Mutating a minibinder against a Pirellulales carboxypeptidase regulatory-like domain

The starting design was a helical minibinder of 88 residues, sitting with its first two helices against a patch of strands and loops on a carboxypeptidase regulatory-like domain-containing protein from Pirellulales. All the structures and outcomes described here were computed, and none was measured in an experiment.

Target sequence: MAQMKLFALTLAVFTLSVSGCSQPTRLNEAPMSVNGKVSQGGQPLGDVQVSFQPLEQGHPVSLTVNADGTFQGELIPGNYAYFVAKSATPKSEAAIKKIDPKYLEANLTRSIDVQPGQELAIALD

Starting binder: SIEEKIRQARILIKNAKANRGMPEPEVDAAIQFAIALLVVMAGEDVKEELEADGDESLAGKRRRLERLIKRLEEELAKLEAEAAKLNQ

At the centre, Phe33 on the binder's second helix nestled among target Gln53, Ala81, Tyr82, Phe83, Ala106 and Leu108. Binder Ala29 and Gln32 leaned on target Phe83, with Gln32 also hydrogen bonding to the target backbone at Ala106, while binder Ala36 and Leu37 covered target Leu108. From the first helix, Ile11 met target Glu56, Leu12 bridged target Gln53 and Leu108, and Asn15 hydrogen bonded to the backbone of target Pro54. Lys47 on the third helix added a salt bridge to target Glu105. This design was the first parent, meaning the best design so far, from which each mutant was made and against which it was judged.

The predicted verdict on p.Ala29Thr was reduced binding. Threonine kept the contact with target Phe83 and added a hydrogen bond to target Ser51, but binder Asn15 lost its bond to the target backbone. The gain on one helix may have come at the other's expense.

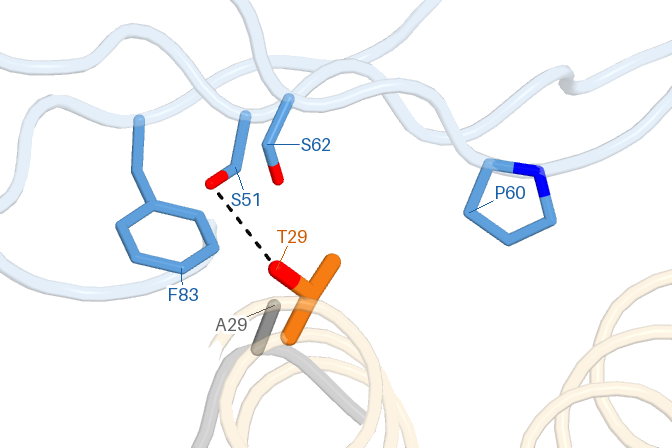
Close-up of p.Ala29Thr, with the old side chain in gray, the new one in orange, and target Ser51, Pro60, Ser62 and Phe83 in blue. Throughout, dashed lines are the polar contacts of just the one model drawn; only those that persist from model to model count as bonds in the text.

Applied to the parent, p.Asn19Tyr yielded a looser binder in the model. Asparagine had only grazed target Pro60, whereas tyrosine rested against it. Aromatic rings often pair well with proline, so the contacts did not explain the loss.

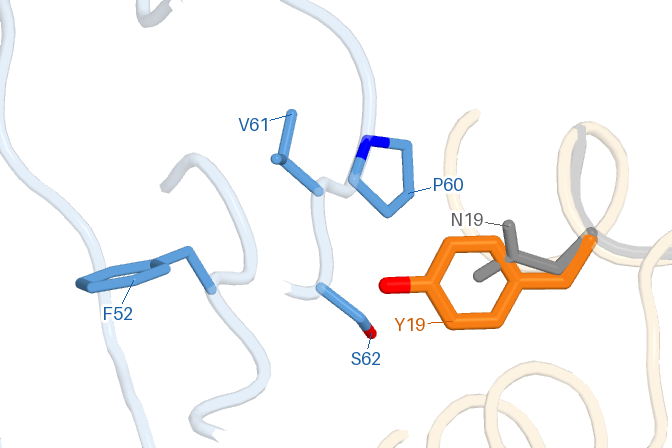
The p.Asn19Tyr site near target Phe52, Pro60 and Val61, with the parent laid onto the mutant's pose.

With p.Pro25Glu and p.Gln32Glu, predicted binding weakened. Binder Pro25 had hardly reached target Gln49, while Gln32 had engaged target Phe83 and the Ala106 backbone. The mutant could not be placed reliably, leaving the part played by each new carboxylate unknown.

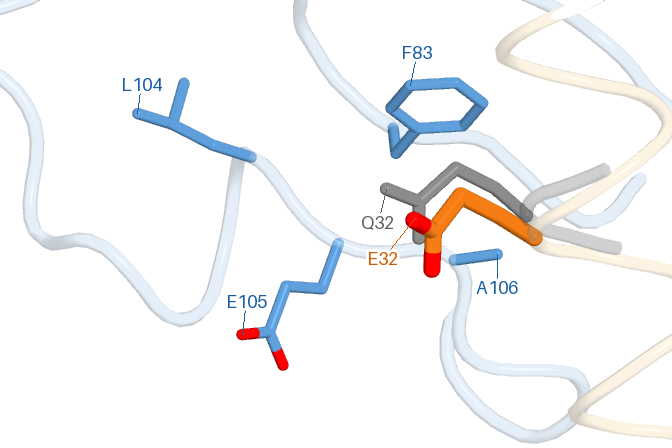
The p.Gln32Glu mutation laid onto the parent's pose, beside target Phe83, Glu105 and Ala106.

When p.Gln8Lys and p.Leu12Phe were engineered in, the target was predicted to find the binder a roughly unchanged partner. Position 8 swapped one glancing approach for another, and Phe12 kept target Gln53 but gave up Leu108. New packing elsewhere against target His59, Pro60 and Val61 perhaps offset the loss of binder Asn15's hydrogen bond. The parent was retained.

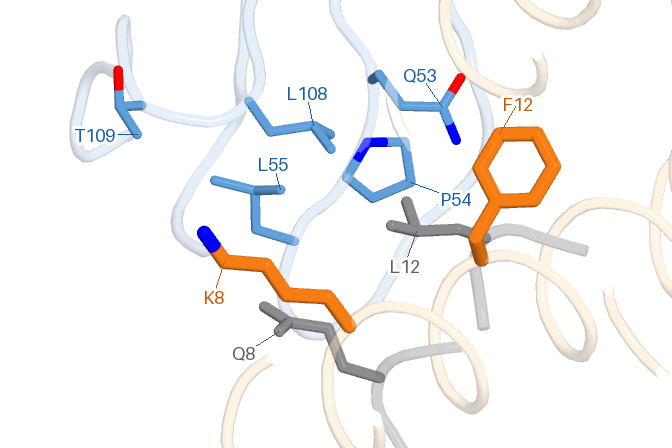
The p.Gln8Lys and p.Leu12Phe sites with target Gln53, Leu55, Leu108 and Thr109.

The computed verdict on p.Phe33Lys with p.Ala36Val was greatly reduced binding, and no trustworthy pose emerged. Replacing the central ring with a flexible, charged chain probably suited that largely nonpolar pocket poorly, although valine could also have crowded target Ala106 and Leu108, where alanine had fitted.

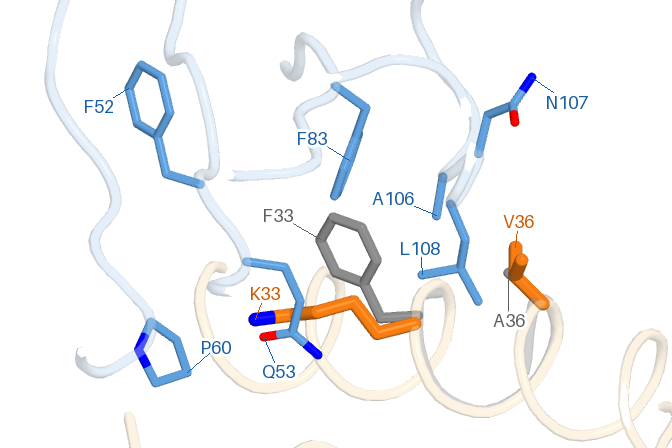
The p.Phe33Lys and p.Ala36Val mutations laid onto the parent's pose, near target Gln53, Phe83, Ala106 and Leu108.

Applied together, p.Leu12Lys and p.Gln32Phe yielded a far looser predicted binder, again without a dependable pose. Lysine brought a charge to where leucine had touched target Leu108, and phenylalanine could not supply glutamine's hydrogen bond. Either might have done the damage.

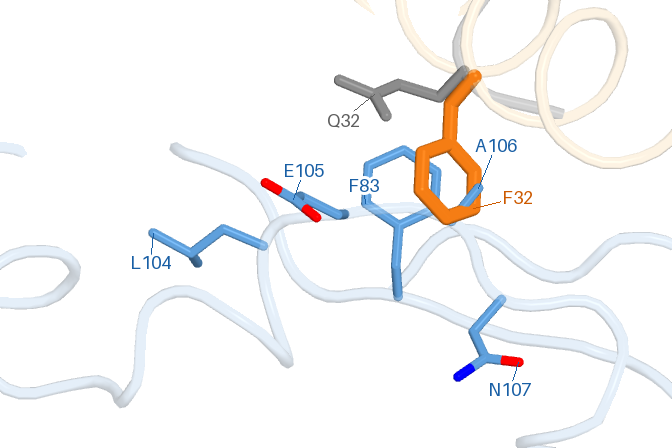
The p.Gln32Phe mutation laid onto the parent's pose, near target Phe83, Ala106 and Asn107.

With p.Leu37Tyr, modelled binding weakened. Tyrosine lay against target Leu108 as leucine had, finding no new partner, while binder Ile11 lost touch with target Glu56. The extra bulk may have disturbed how the helices sat.

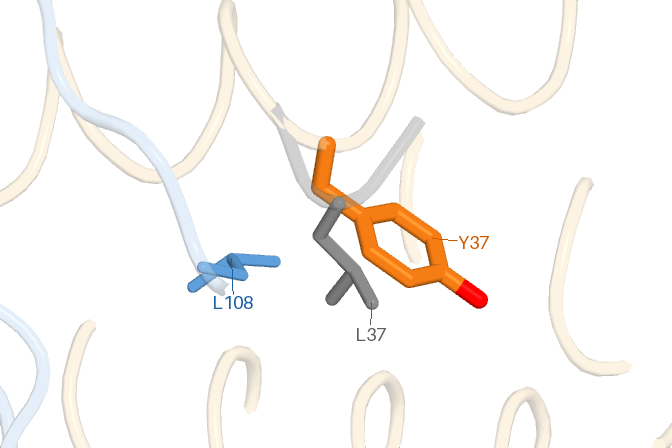
Close-up of p.Leu37Tyr beside target Leu108.

With p.Ala29Trp and p.Ala36Trp built in, the target was expected to find the binder a looser partner. Trp29 reached target Gln53 and Ala106 as well as Phe83, and Trp36 kept only target Leu108, all in a different pose. Two indoles in place of two methyl groups were presumably more than the original arrangement could hold.

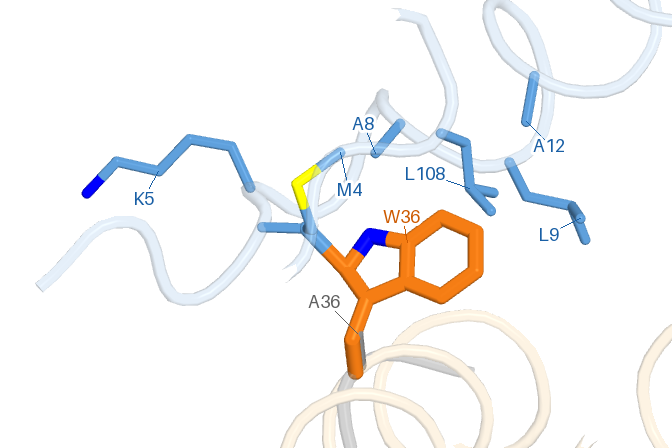
The p.Ala36Trp site with target Met4, Lys5, Leu9 and Leu108, with the parent laid onto the mutant's pose.

For p.Leu12Ile with p.Asn15Val, the predicted verdict was reduced binding. The pose was uncertain, but valine could not have made asparagine's hydrogen bond to target Pro54. Both new residues also branch at the beta carbon, which may have fitted the binder's first helix less well.

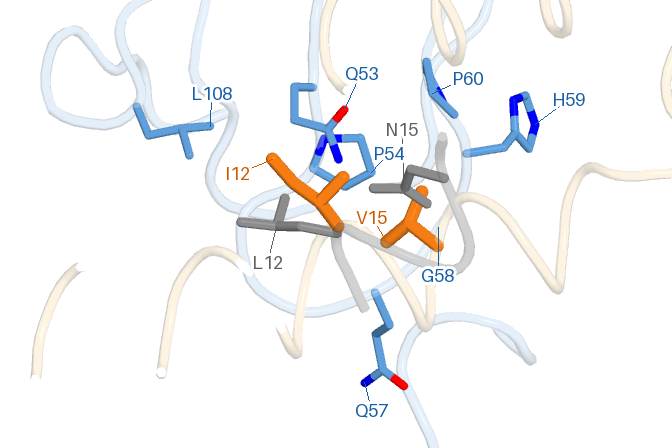
The p.Leu12Ile and p.Asn15Val sites with target Gln53, Pro54, Pro60 and Leu108.

Introducing p.Ile11Lys and p.Pro25His yielded a looser binder by computation. Binder Ile11 had rested on target Glu56, so a lysine there might have offered a salt bridge, while Pro25 had made little contact. With no reliable pose, the cause remained unresolved.

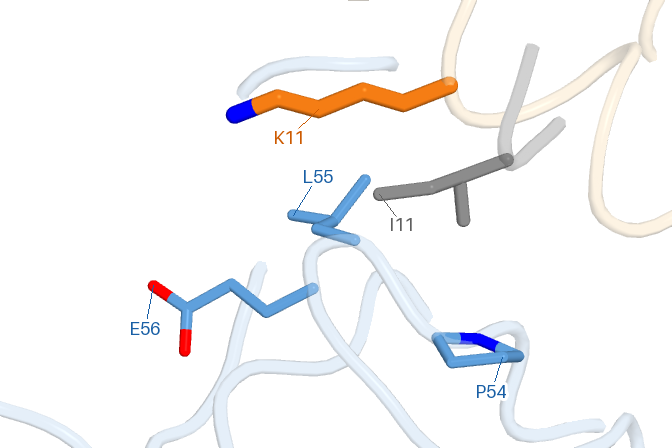
Close-up of p.Ile11Lys with target Pro54, Leu55 and Glu56.

With p.Leu37Phe, predicted binding weakened. The ring still met target Leu108, and binder Arg7 even gained a hydrogen bond to the backbone of target Leu55, so the contacts gave no clear reason. Taken with the tyrosine mutant, it suggested that leucine's shape suited this spot better than an aromatic ring.

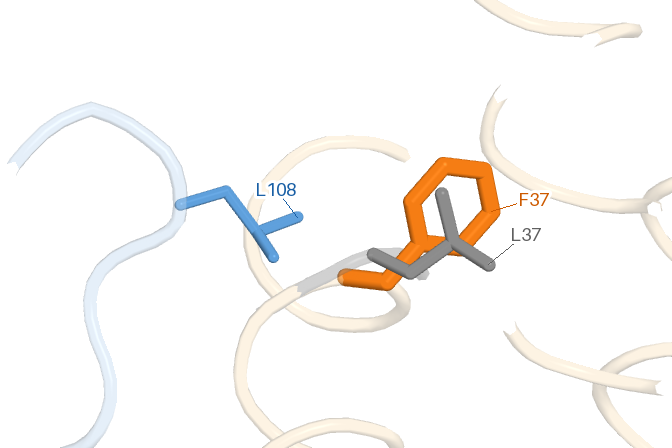
Close-up of p.Leu37Phe beside target Leu108.

Once p.Phe33Trp was engineered in, the target was predicted to find the binder a tighter partner. Tryptophan kept all of phenylalanine's neighbours and added a hydrogen bond to target Ser51. A broader ring carrying an NH donor seemed to suit this pocket and its polar edge, enough to outweigh binder Asn15 losing its bond to target Pro54 and binder Ala29 easing off target Phe83. This mutant became the parent.

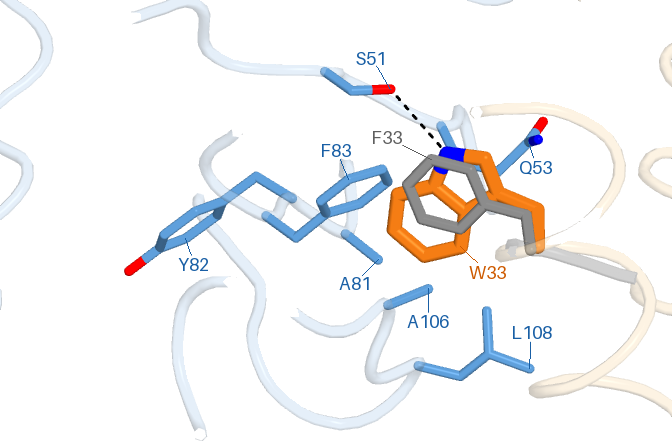
The p.Phe33Trp site among target Ser51, Gln53, Phe83 and Leu108, with the earlier binder laid onto the mutant's pose.

The modelled verdict on p.Trp33Ile with p.Ala36Val was sharply reduced binding. Isoleucine held only target Ala106 and Leu108, losing the strand contacts and the Ser51 hydrogen bond. The pose shifted, Val36 found no stable contact, and binder Leu12 and Leu37 lost packing too. An underfilled pocket was the likely problem, although both mutants that removed the ring also carried Val36.

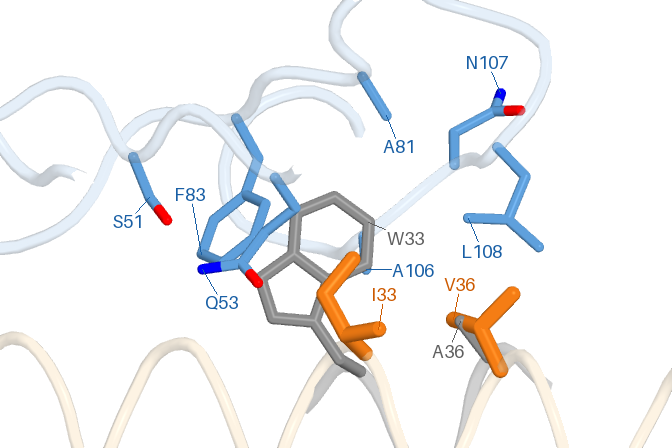
The p.Trp33Ile and p.Ala36Val sites with target Ser51, Phe83, Ala106 and Leu108.

Applied to this parent, p.Val40Tyr and p.Glu80Gln yielded a looser predicted binder. Tyrosine settled against target Leu108, which valine had merely brushed, and position 80 on the binder's fourth helix had no lasting target contact either way. Nothing in these contacts accounted for the decline.

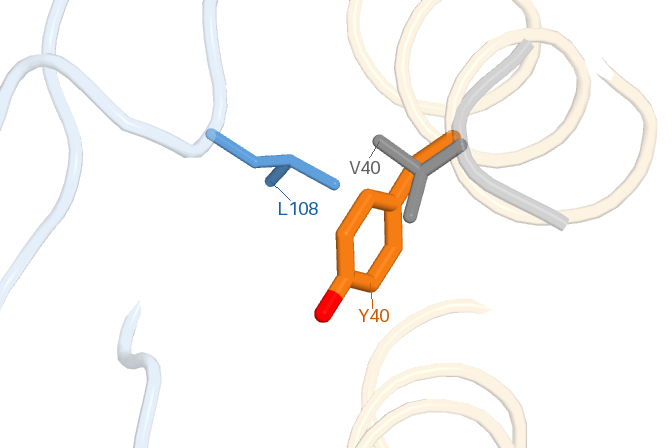
Close-up of p.Val40Tyr beside target Leu108.

With p.Asn15His and p.Glu26Ala, predicted binding improved. In the parent, Asn15 had come to hydrogen bond with the backbone of target Gly58 while touching Pro60. Histidine kept both interactions, and added a hydrogen bond to target Gln53 and packing against Pro54, as suits a flat ring with two nitrogens. Binder position 26 made no steady contact before or after, though losing its charge could have mattered too. Both mutations were carried forward.

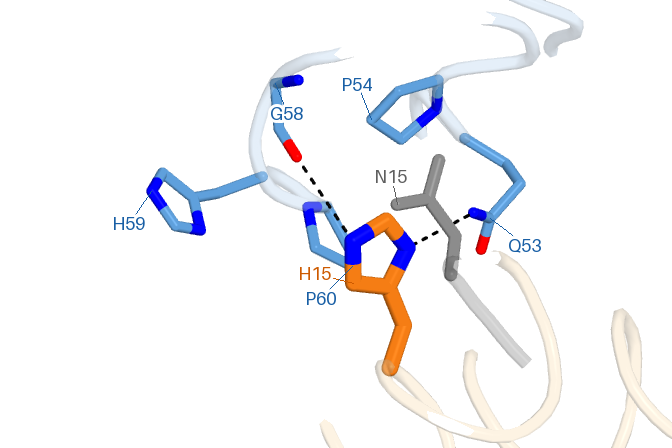
Close-up of p.Asn15His with target Gln53, Pro54, Gly58 and Pro60.

When p.Ala29Thr and p.Gln32Glu were engineered in, the target was predicted to find the binder a far tighter partner. Where alanine had made only faint contact, Thr29 lay against target Pro60 and Val61 and hydrogen bonded to both the backbone and side chain of Ser62. Position 32 left target Phe83, and its new carboxylate found hydrogen bond donors in target Gln49, Ser51 and Ser62. The pose shifted, bringing binder Gln8 into hydrogen bonds with target Asn107 and the Leu108 backbone. In exchange, binder Ile11 left target Glu56, Leu12 left target Leu108, and His15 lost its bond to target Gln53.

This mutant became the parent. Each of its mutations had appeared in an earlier mutant that fared worse, so their value probably depended on each other, on the mutations adopted since, or on both.

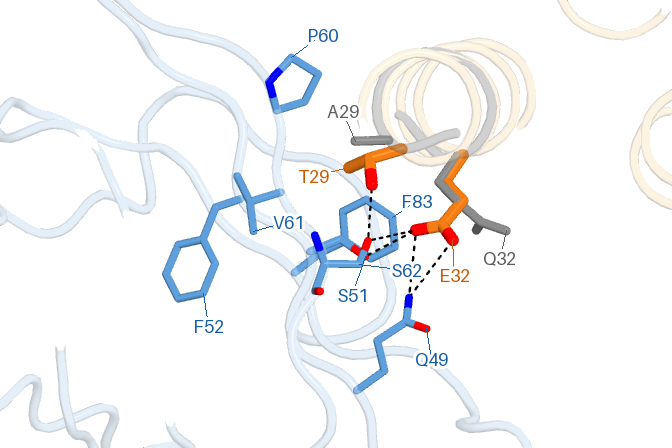
The p.Ala29Thr and p.Gln32Glu sites with target Gln49, Ser51, Pro60 and Ser62, with the earlier binder laid onto the mutant's pose.

The computed verdict on p.His15Asn with p.Asn19His was greatly reduced binding. Binder position 15 traded packing against target Gln53 and Leu55 for a hydrogen bond to the Pro54 backbone, and position 19 moved from target Pro60 to Gly58 and His59. Farther off, binder Gln8 lost its bond to target Asn107, and Trp33 its bond to the backbone of target Ser51. The new local contacts apparently did not repay that wider disturbance.

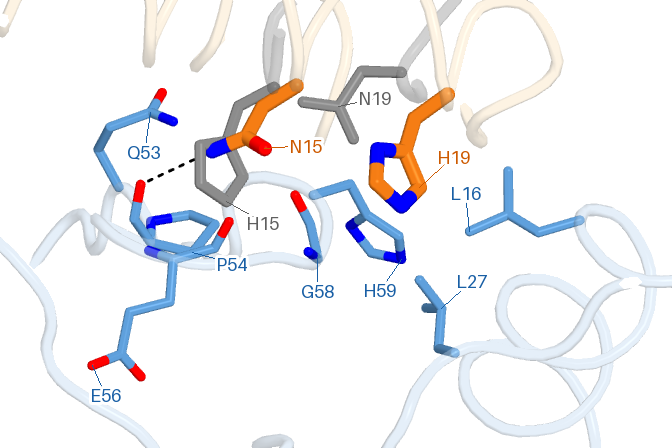
The p.His15Asn and p.Asn19His sites with target Gln53, Pro54, Gly58 and His59, with the parent laid onto the mutant's pose.

Applied together, p.Gln8Arg and p.Leu12Ile yielded a much looser binder in the model. Arginine lay against target Leu55, abandoning glutamine's hydrogen bonds to target Asn107 and Leu108. Isoleucine kept target Gln53 and picked up Leu108, and the pose shifted so that the first helix resumed several older contacts. Losing the glutamine's grip was a plausible cause, but both mutants containing Ile12 fared worse, so it could have shared the blame.

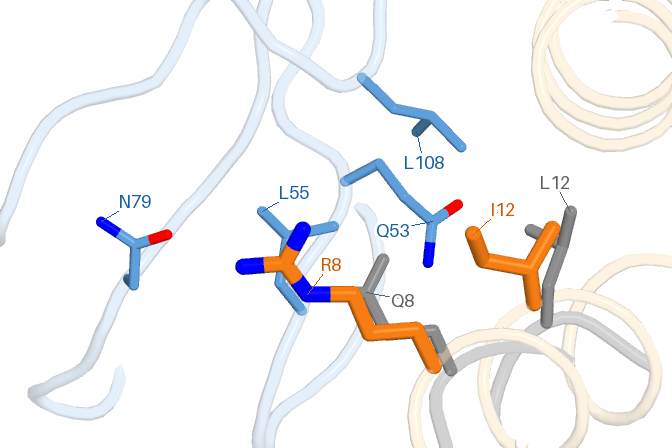
The p.Gln8Arg and p.Leu12Ile sites with target Gln53, Leu55 and Leu108, with the parent laid onto the mutant's pose.

With p.Glu32Lys, predicted binding weakened severely. Lysine rested on target Phe83, and the hydrogen bonds to target Gln49, Ser51 and Ser62 disappeared. The pose shifted, and binder Gln8 lost its bonds as well. Since an ammonium group cannot accept hydrogen bonds, this single mutation suggested that the carboxylate helped hold the whole binder in position.

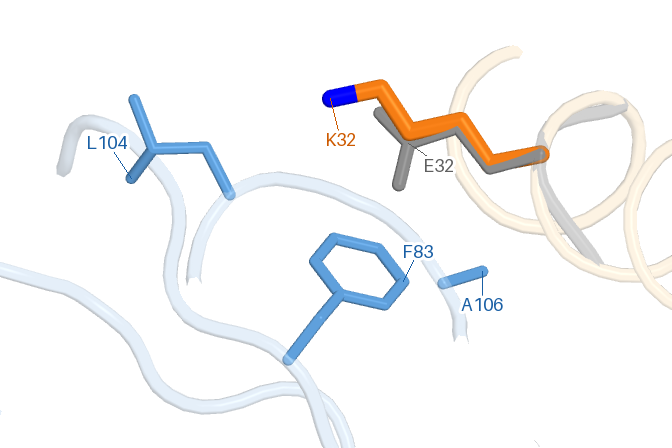
The p.Glu32Lys site with target Phe83, Leu104 and Ala106, with the parent laid onto the mutant's pose.

The best design therefore carried p.Asn15His, p.Glu26Ala, p.Ala29Thr, p.Gln32Glu and p.Phe33Trp. It was predicted to bind far better than the starting design, with a confidently modelled interface.

Final binder: SIEEKIRQARILIKHAKANRGMPEPAVDTAIEWAIALLVVMAGEDVKEELEADGDESLAGKRRRLERLIKRLEEELAKLEAEAAKLNQ

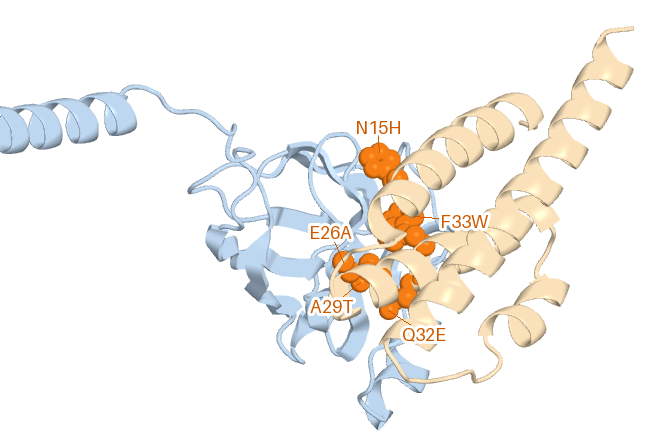
The whole final complex, with the target in pale blue, the binder in pale orange, and side chains that differ from the start as orange spheres.

Against this target, the predictions favored a large aromatic at binder position 33, with tryptophan the best of those tried, filling the pocket around target Gln53, Phe83, Ala106 and Leu108 and hydrogen bonding to Ser51. Alongside it they favored Glu32 and Thr29 as a pair, an acceptor for target Gln49, Ser51 and Ser62 and a small hydroxyl residue for Ser62. On the binder's first helix, the preferred arrangement had Gln8 bonded to the target loop at Asn107 and Leu108, aliphatic Ile11 and Leu12 against target Leu108 and Gln53, and His15 and Asn19 against target Leu55 and Pro60. Modest nonpolar side chains at binder Ala36, Leu37 and Val40 completed the rim.

The predictions disfavored lysine at binder position 32 and aromatics at 37, each tested alone. Paired mutations argued less directly against removing the ring at 33, enlarging 36 or 40, and putting lysine at 11 or 12. Extra contact alone was a poor guide, as tyrosine at 19 showed. The computed gains came with a well-filled central pocket and polar groups matched to the target's donors and acceptors around it.